Edits to a nanobody designed against a LuxR-family regulator

The target was a putative two-component transcriptional regulator of the LuxR family from the Terrabacteria group, possibly a single domain of it.

Target sequence: MVIKDISKEFSNRERKILYLIAIGNSNKKIASKLFISHNTVKVLVKKIVAKLGAVNRTNAVYLAYKNDLISDDDKD

Starting nanobody, numbered sequentially along the chain: QVQLQESGGGLVQAGGSLRLSCAASRSIDNFVMINWYRQPPGMQRELVATIFESDLALYADSVKGRFTISRDRARNTVYLQMNSLKPEDTGVYYCNAVEANEYGNELSEYWGQGTQVTVSS

Predicted starting complex, target first:
């Protein structure tokens, strides 16, 4: 199977959200950390999960890891 | 089917250390993620640390710098070294292992029964 390079389809903001999800933050905590509304985070997370083809949050973390979307650069 | 057994919990004074162990009934090399969660009294279970099959480790902000997740592949065991413990670290700690099927398109999750950690002031 040819591995698609989907990393270009994820913005730095989306990758930051994925990192925050991967370390266990709730949508409310993500909103606080990013200085945006809780509702905006809910929309962004749903779009990110769908873009990954994930069926739930755990699946999204695994797929993000598998596709090299989780990195040390995102934690700072 | 895999069985996970946590151990190493107990009562410790603030500032102290504990090492938790999660022993698996078969090889842990096949798990794509192994996690530690905790459930503080009266609260929801929260993610503490994750180790991926590559040994990449991630930590919740509340424990970063104090906790270290690691594994011993020969013993099929994952560890959580907890240093500089605080009363807010009190809770039941659970090991969770995630296995992908042969095709990588389905995930199975396995949970241990938990070990109590109590940090007194």
């Amino acid at each position: 199977m040819v591995i698609k390079d989907i990393s270009k389809e994820f913005s730095n903001r989306e990758r930051k959200i994925l990192y925050l999800i991967a370390i266990g933050n709730s949508n409310k905590k993500i909103a606080s950390k990013l200085f945006i509304s809780h509702n905006t985070v809910k929309v962004l997370v749903k779009k990110i999960v769908a873009k990954l083809g994930a069926v739930n949050r755990t699946n999204a973390v695994y797929l993000a890891y598998k596709n090299d979307l989780i990195s040390d650069d995102d934690k700072d | 089917q895999v069985q996970l057994q946590e151990s190493g919990g107990g009562l410790v004074q603030a500032g102290g250390s504990l090492r938790l162990s999660c022993a698996a009934s078969r090889s842990i090399d096949n798990f794509v993620m192994i996690n530690w969660y905790r459930q503080p009294p009266g609260m929801q279970r929260e993610l503490v640390a994750t180790i991926f099959e590559s040994d990449l480790a991630l930590y919740a902000d509340s424990v970063k710098g104090r906790f270290t997740i690691s594994r011993d592949r020969a013993r099929n065991t994952v560890y959580l070294q907890m240093n500089s413990l605080k009363p807010e670290d009190t809770g039941v700690y659970y090991c969770n292992a995630v296995e992908a099927n042969e095709y990588g398109n389905e995930l199975s999750e396995y949970w241990g029964q938990g070990t109590q950690v109590t940090v007194s002031s």

All structures and outcomes here were computed predictions, and none was measured in an experiment.

The first mutant combined p.Val32Ile in CDR1 with p.Phe52Glu in CDR2. In the starting design, which served as the initial template, Val32 lay against target Tyr62 and Phe52 against target Val61 and Tyr65. The result was a large predicted loss, and the complex could not be modelled reliably. Putting a carboxylate against a largely nonpolar surface was the likelier cause, although neither edit was tested alone.

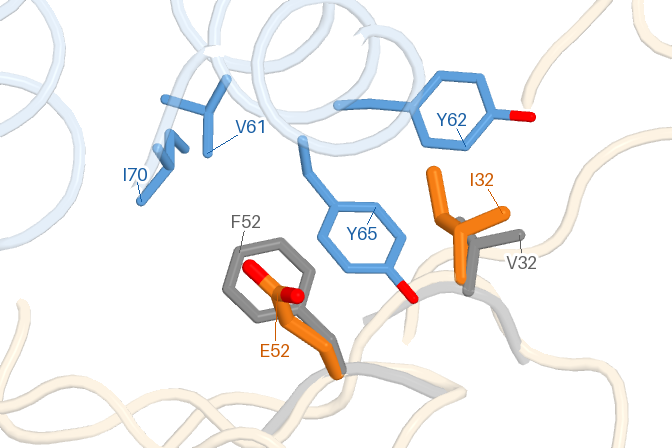
Edits p.Val32Ile and p.Phe52Glu on the template pose near target Val61, Tyr62 and Tyr65, with old side chains gray, new ones orange and target residues blue. Each close-up shows one of several predicted models, with close polar atoms joined by dashes; the text goes by what most predictions agree on, which may be fewer bonds.

The second mutant carried p.Leu58Asn, replacing a CDR2 leucine that rested on target Ile23 and Ile70. A large predicted loss followed, with no dependable pose. Asparagine is close to leucine in size but polar, suggesting that these isoleucines needed a hydrophobic partner.

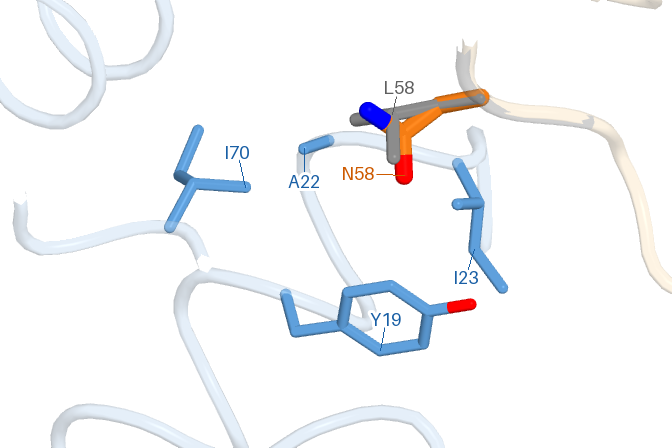
Edit p.Leu58Asn on the template pose, with target Tyr19, Ala22, Ile23 and Ile70.

In the third mutant, p.Val32Phe and p.Met33Val altered two CDR1 residues that both contacted target Tyr62. The pair produced a predicted loss and left the binding mode uncertain. Both positions stayed hydrophobic, so shape may have mattered: one side chain grew, while the other became shorter and branched.

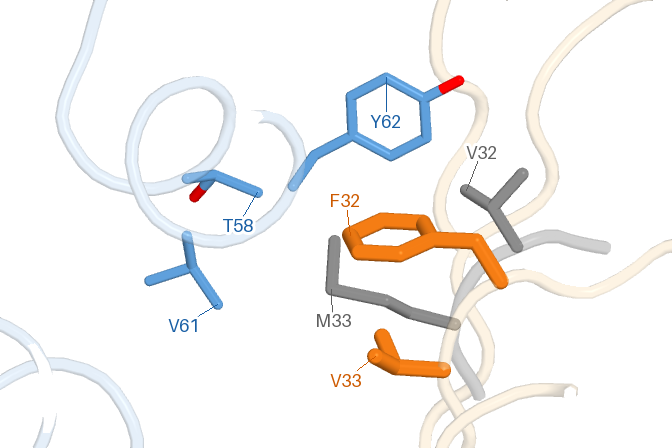
Edits p.Val32Phe and p.Met33Val, with target Thr58, Val61 and Tyr62.

The fourth mutant changed CDR2 through p.Thr50Tyr, p.Phe52Tyr, p.Leu56Pro and p.Leu58Lys. Thr50 had grazed target Ala22, Phe52 and Leu56 had shared target Tyr65, and Leu58 had covered the two target isoleucines. The predicted loss was large, and no convincing complex emerged. Lysine at 58 may have repeated the problem of a polar group on a hydrophobic patch, but proline could also have distorted the loop.

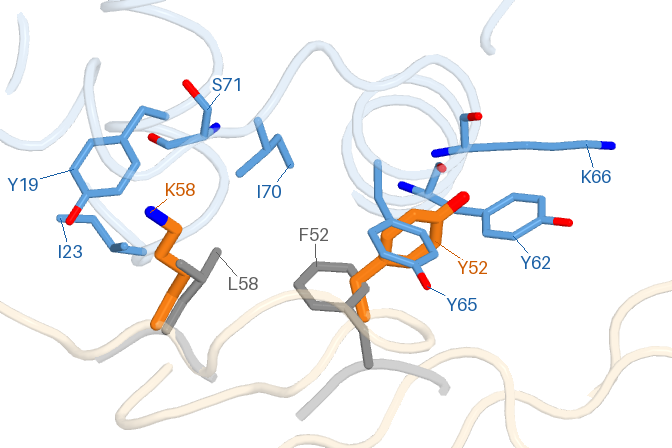
Edits p.Phe52Tyr and p.Leu58Lys on the template pose, with target residues including Ile23, Tyr65 and Ile70.

The fifth mutant paired p.Leu56Phe with p.Glu106Gly. Leu56 had leaned on target Tyr65, whereas Glu106 in CDR3 had no persistent contact. This gave a predicted gain, and both edits entered the template. Phe56 kept the contact with Tyr65 and Gly106 made none, while binder Ser54 stopped packing against that tyrosine but still hydrogen-bonded to it. An aromatic ring may have suited Tyr65 better, though a change in CDR3 flexibility or charge could also have contributed.

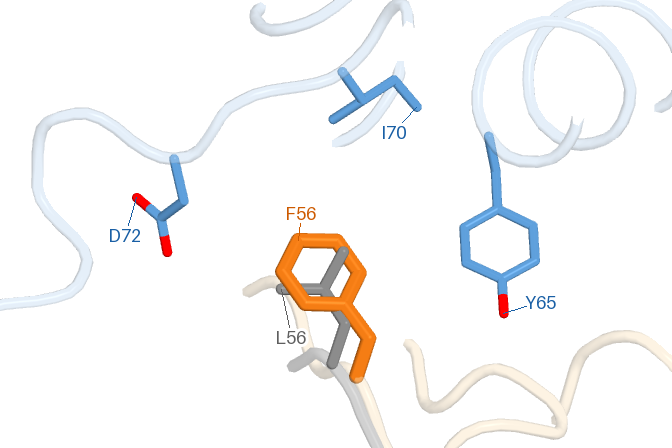
Edit p.Leu56Phe, with target Tyr65, Ile70 and Asp72.

The sixth mutant comprised p.Met33Leu, p.Thr50Asn, p.Ser54Phe and p.Phe56Trp. Met33 had contacted target Tyr62, Thr50 had brushed target Ala22, and Ser54 and Phe56 had both engaged target Tyr65. The combination incurred a large predicted loss and could not be placed reliably. Removing the serine hydroxyl and adding two bulky rings near one tyrosine might have traded hydrogen bonding for crowding.

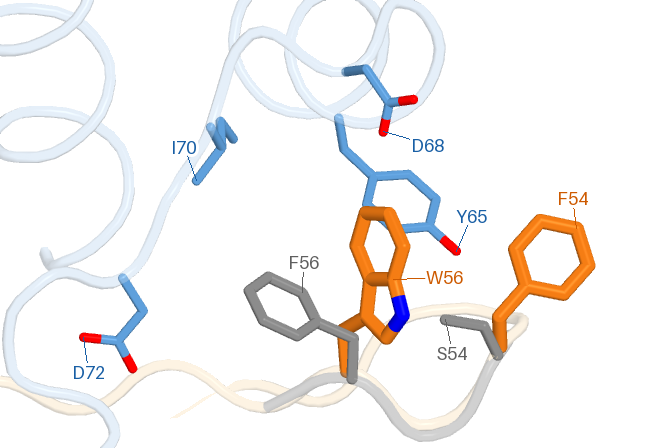
Edits p.Ser54Phe and p.Phe56Trp on the template pose, with target Tyr65, Asp68, Ile70 and Asp72.

In the seventh mutant, p.Phe52Tyr and p.Phe56Thr replaced both binder rings that contacted target Tyr65, the first of which also met target Val61. A large predicted loss resulted, without a trustworthy pose. Threonine offered less packing surface, and the added hydroxyl at 52 may have been hard to bury, but the two effects could not be separated.

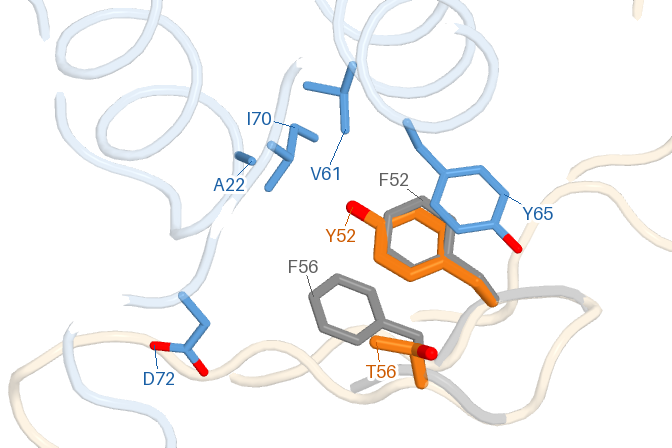
Edits p.Phe52Tyr and p.Phe56Thr on the template pose, with target residues including Val61, Tyr65 and Ile70.

The eighth mutant contained p.Thr50Leu, p.Glu53Arg, p.Phe56Leu and p.Tyr59Trp, all in CDR2. Phe56 had packed against target Tyr65. The others had made only marginal contacts with the target: Thr50 with Ala22, Glu53 with Tyr62 and Tyr65, and Tyr59 with Ile23. The outcome was a large predicted loss with an unresolved binding mode. Leucine at 56 had been tolerated in the starting design, so the charge reversal or the added bulk probably contributed.

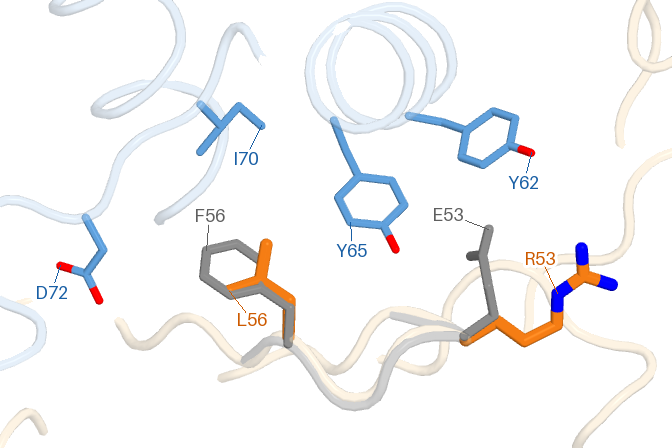
Edits p.Glu53Arg and p.Phe56Leu on the template pose, with target Tyr62, Tyr65, Ile70 and Asp72.

The ninth mutant introduced p.Glu53Ala, p.Ser54Arg, p.Phe56Asn and p.Ala57Ser. Ser54 had hydrogen-bonded to target Tyr65 and Phe56 had rested on it, while Glu53 lightly touched target Tyr62 and Tyr65, and Ala57 target Asp72. It registered a predicted loss. Arg54 and Asn56 each packed against and hydrogen-bonded to Tyr65, and Arg54 formed a salt bridge with target Asp68, but Ala53 and Ser57 had no stable contacts. The new polar interactions, which compete with water, apparently did not repay what the edits removed.

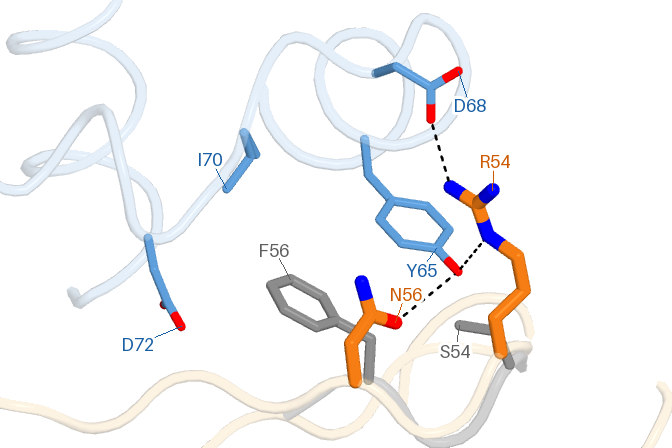
Edits p.Ser54Arg and p.Phe56Asn, with target Tyr65, Asp68, Ile70 and Asp72.

The tenth mutant carried only p.Ala100Leu, at a CDR3 position with no consistent target contact. It showed a large predicted loss and yielded no reliable complex. The contacts offered no explanation, though the larger side chain may have disturbed the loop.

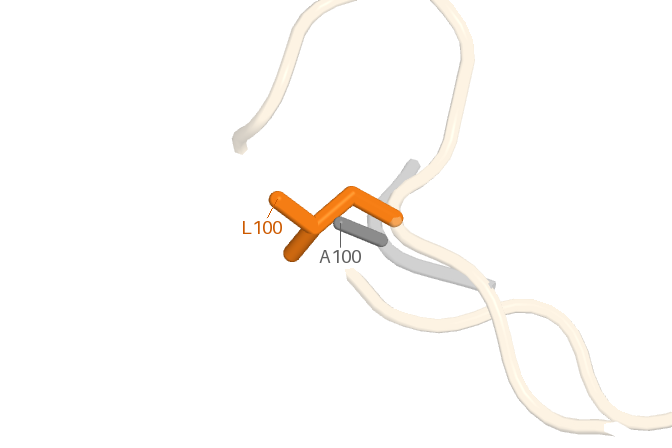
Edit p.Ala100Leu on the template pose, with no target residue close enough to draw.

The eleventh mutant carried p.Gly104Tyr, at another CDR3 position that did not engage the target steadily. A predicted gain made it the new template. Tyr104 formed no lasting contact either, so any benefit was presumably indirect, perhaps from restricting a loop that glycine had left flexible.

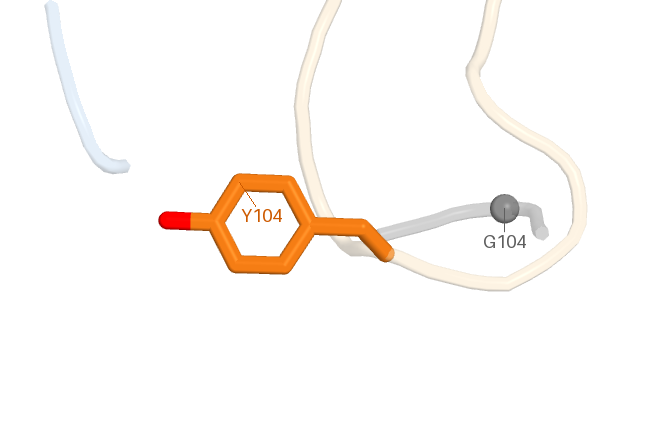
Edit p.Gly104Tyr, with the earlier binder laid onto the new pose and no target residue close enough to draw.

The twelfth mutant combined p.Phe52Met, p.Tyr59Arg, p.Asn105Asp and p.Leu107Glu. Phe52 had covered target Val61 and Tyr65, and Leu107 in CDR3 had lain against target Thr58 and Asn59. Tyr59 had skimmed target Ile23, and Asn105 target Gly53, Val55 and Asn59. Together the edits caused a large predicted loss, and the pose became uncertain. Losing the ring at 52 and introducing three charges, one at a packing position, were both plausible causes.

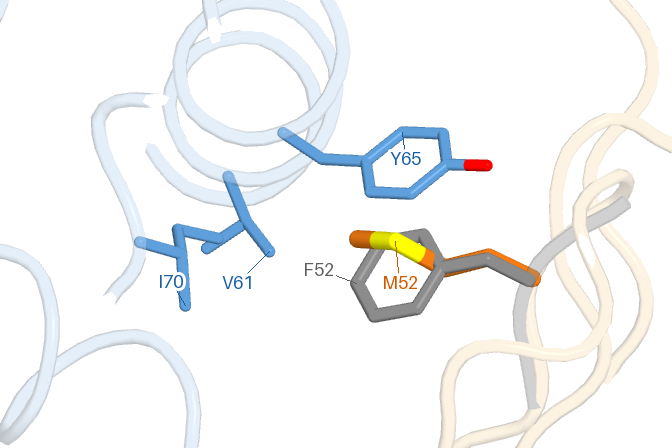
Edit p.Phe52Met on the template pose, with target Val61, Tyr65 and Ile70.

In the thirteenth mutant, p.Phe56Ser alone replaced one of the rings lying against target Tyr65. The predicted loss was large, with no credible placement of the binder. This isolated position 56 as important, probably because serine was too small to cover the tyrosine as leucine or phenylalanine had.

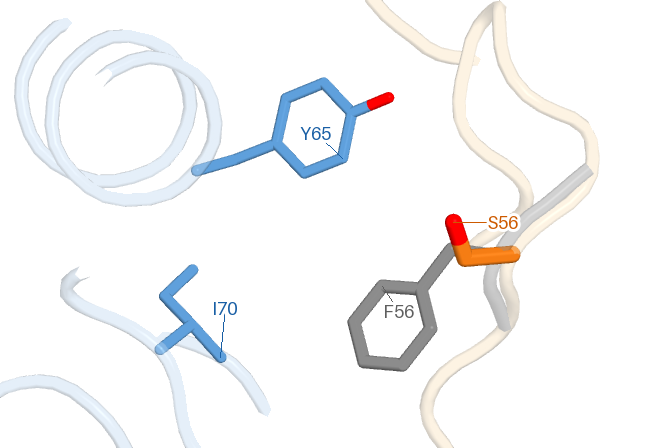
Edit p.Phe56Ser on the template pose, with target Tyr65 and Ile70.

The fourteenth mutant applied p.Ala100Leu to the template that now contained Tyr104, where Ala100 still lacked a regular contact. Again there was a large predicted loss and no dependable pose. The tyrosine had evidently not made the loop tolerant of this leucine, for reasons the contacts did not reveal.

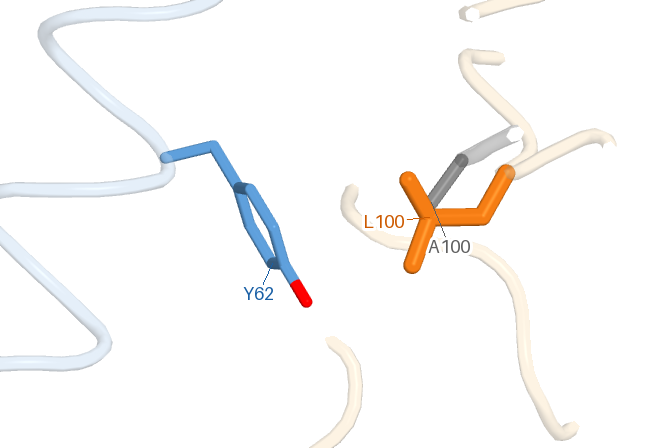
Edit p.Ala100Leu on the template pose, with target Tyr62.

The fifteenth mutant altered CDR3 with p.Val98His, p.Ala100Leu, p.Tyr103Pro and p.Leu107Phe. Val98 had contacted target Thr58, and Leu107 target Thr58 and Asn59, while Ala100 and Tyr103 had no sustained contacts. The set delivered a predicted gain, and all four edits joined the template. His98 stayed on Thr58, Leu100 reached target Tyr62, and Phe107 lay against Asn59 and Tyr62. Pro103 made no steady contact. In CDR2, Phe52 added packing against Tyr62 and Glu53 gained a hydrogen bond to it. Fuller enclosure of that tyrosine was the likely benefit. Because Leu100 alone had twice given a loss, it probably depended on its neighbours reshaping the loop, and no single edit could be credited.

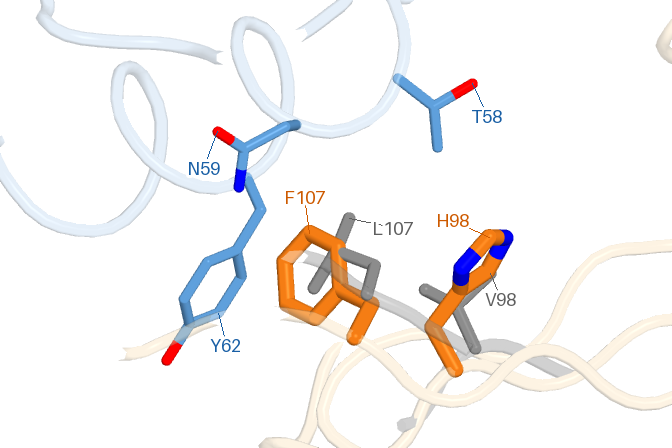
Edits p.Val98His and p.Leu107Phe, with target Thr58, Asn59 and Tyr62.

The sixteenth mutant carried p.Ser108Asn, at a CDR3 position without a stable target contact. The prediction was essentially unchanged, and the template was retained. Asn108 also stayed clear of the target, consistent with a neutral exchange of small polar residues outside the interface.

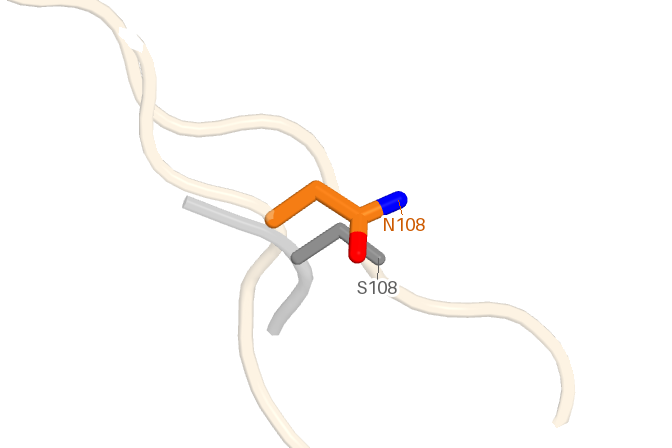
Edit p.Ser108Asn, with no target residue close enough to draw.

The best design was therefore the fifteenth mutant, which showed a large predicted gain over the start and a confidently modelled interface. It carried p.Leu56Phe, p.Val98His, p.Ala100Leu, p.Tyr103Pro, p.Gly104Tyr, p.Glu106Gly and p.Leu107Phe.

Final sequence: QVQLQESGGGLVQAGGSLRLSCAASRSIDNFVMINWYRQPPGMQRELVATIFESDFALYADSVKGRFTISRDRARNTVYLQMNSLKPEDTGVYYCNAHELNEPYNGFSEYWGQGTQVTVSS

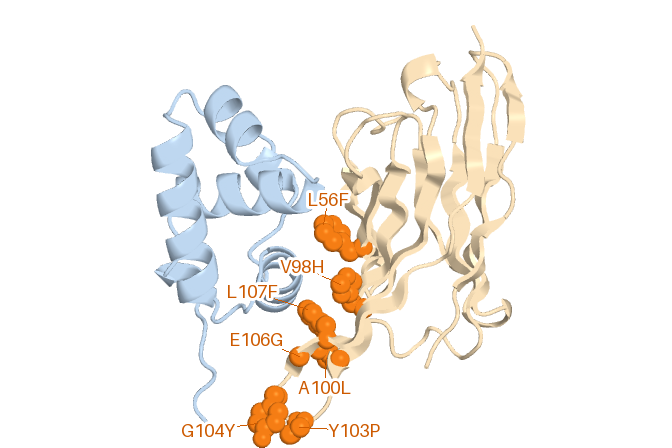
The whole final complex, with the target pale blue, the binder pale orange and side chains differing from the start as orange spheres.

Overall, the predictions favored hydrophobic and aromatic side chains around two helical tyrosines of the target. Target Tyr62 was enclosed by binder Val32, Met33, Phe52, Leu100 and Phe107, and target Tyr65 by binder Phe52 and Phe56. Binder Leu47 and Leu58 covered the patch formed by target Ala22, Ile23, Gly24 and Ile70, while binder His98 and Phe107 met target Thr58 and Asn59. Polar binder residues completed the modelled interface: Ser54 hydrogen-bonded to target Tyr65, Glu53 hydrogen-bonded to target Tyr62 and formed a salt bridge with target Lys66, and framework Asp61 paired with target Lys33.

The clearest predicted preferences in the binder were a sizeable hydrophobic residue at 56, with phenylalanine in the best design, and a nonpolar one at 58. Keeping Phe52 was also favored, although its replacements were tested only in combination. The changes to avoid were small or polar residues at 56, polar ones at 58, leucine at 100 without accompanying CDR3 edits and, less certainly, charges at packing positions or extra bulk in CDR2.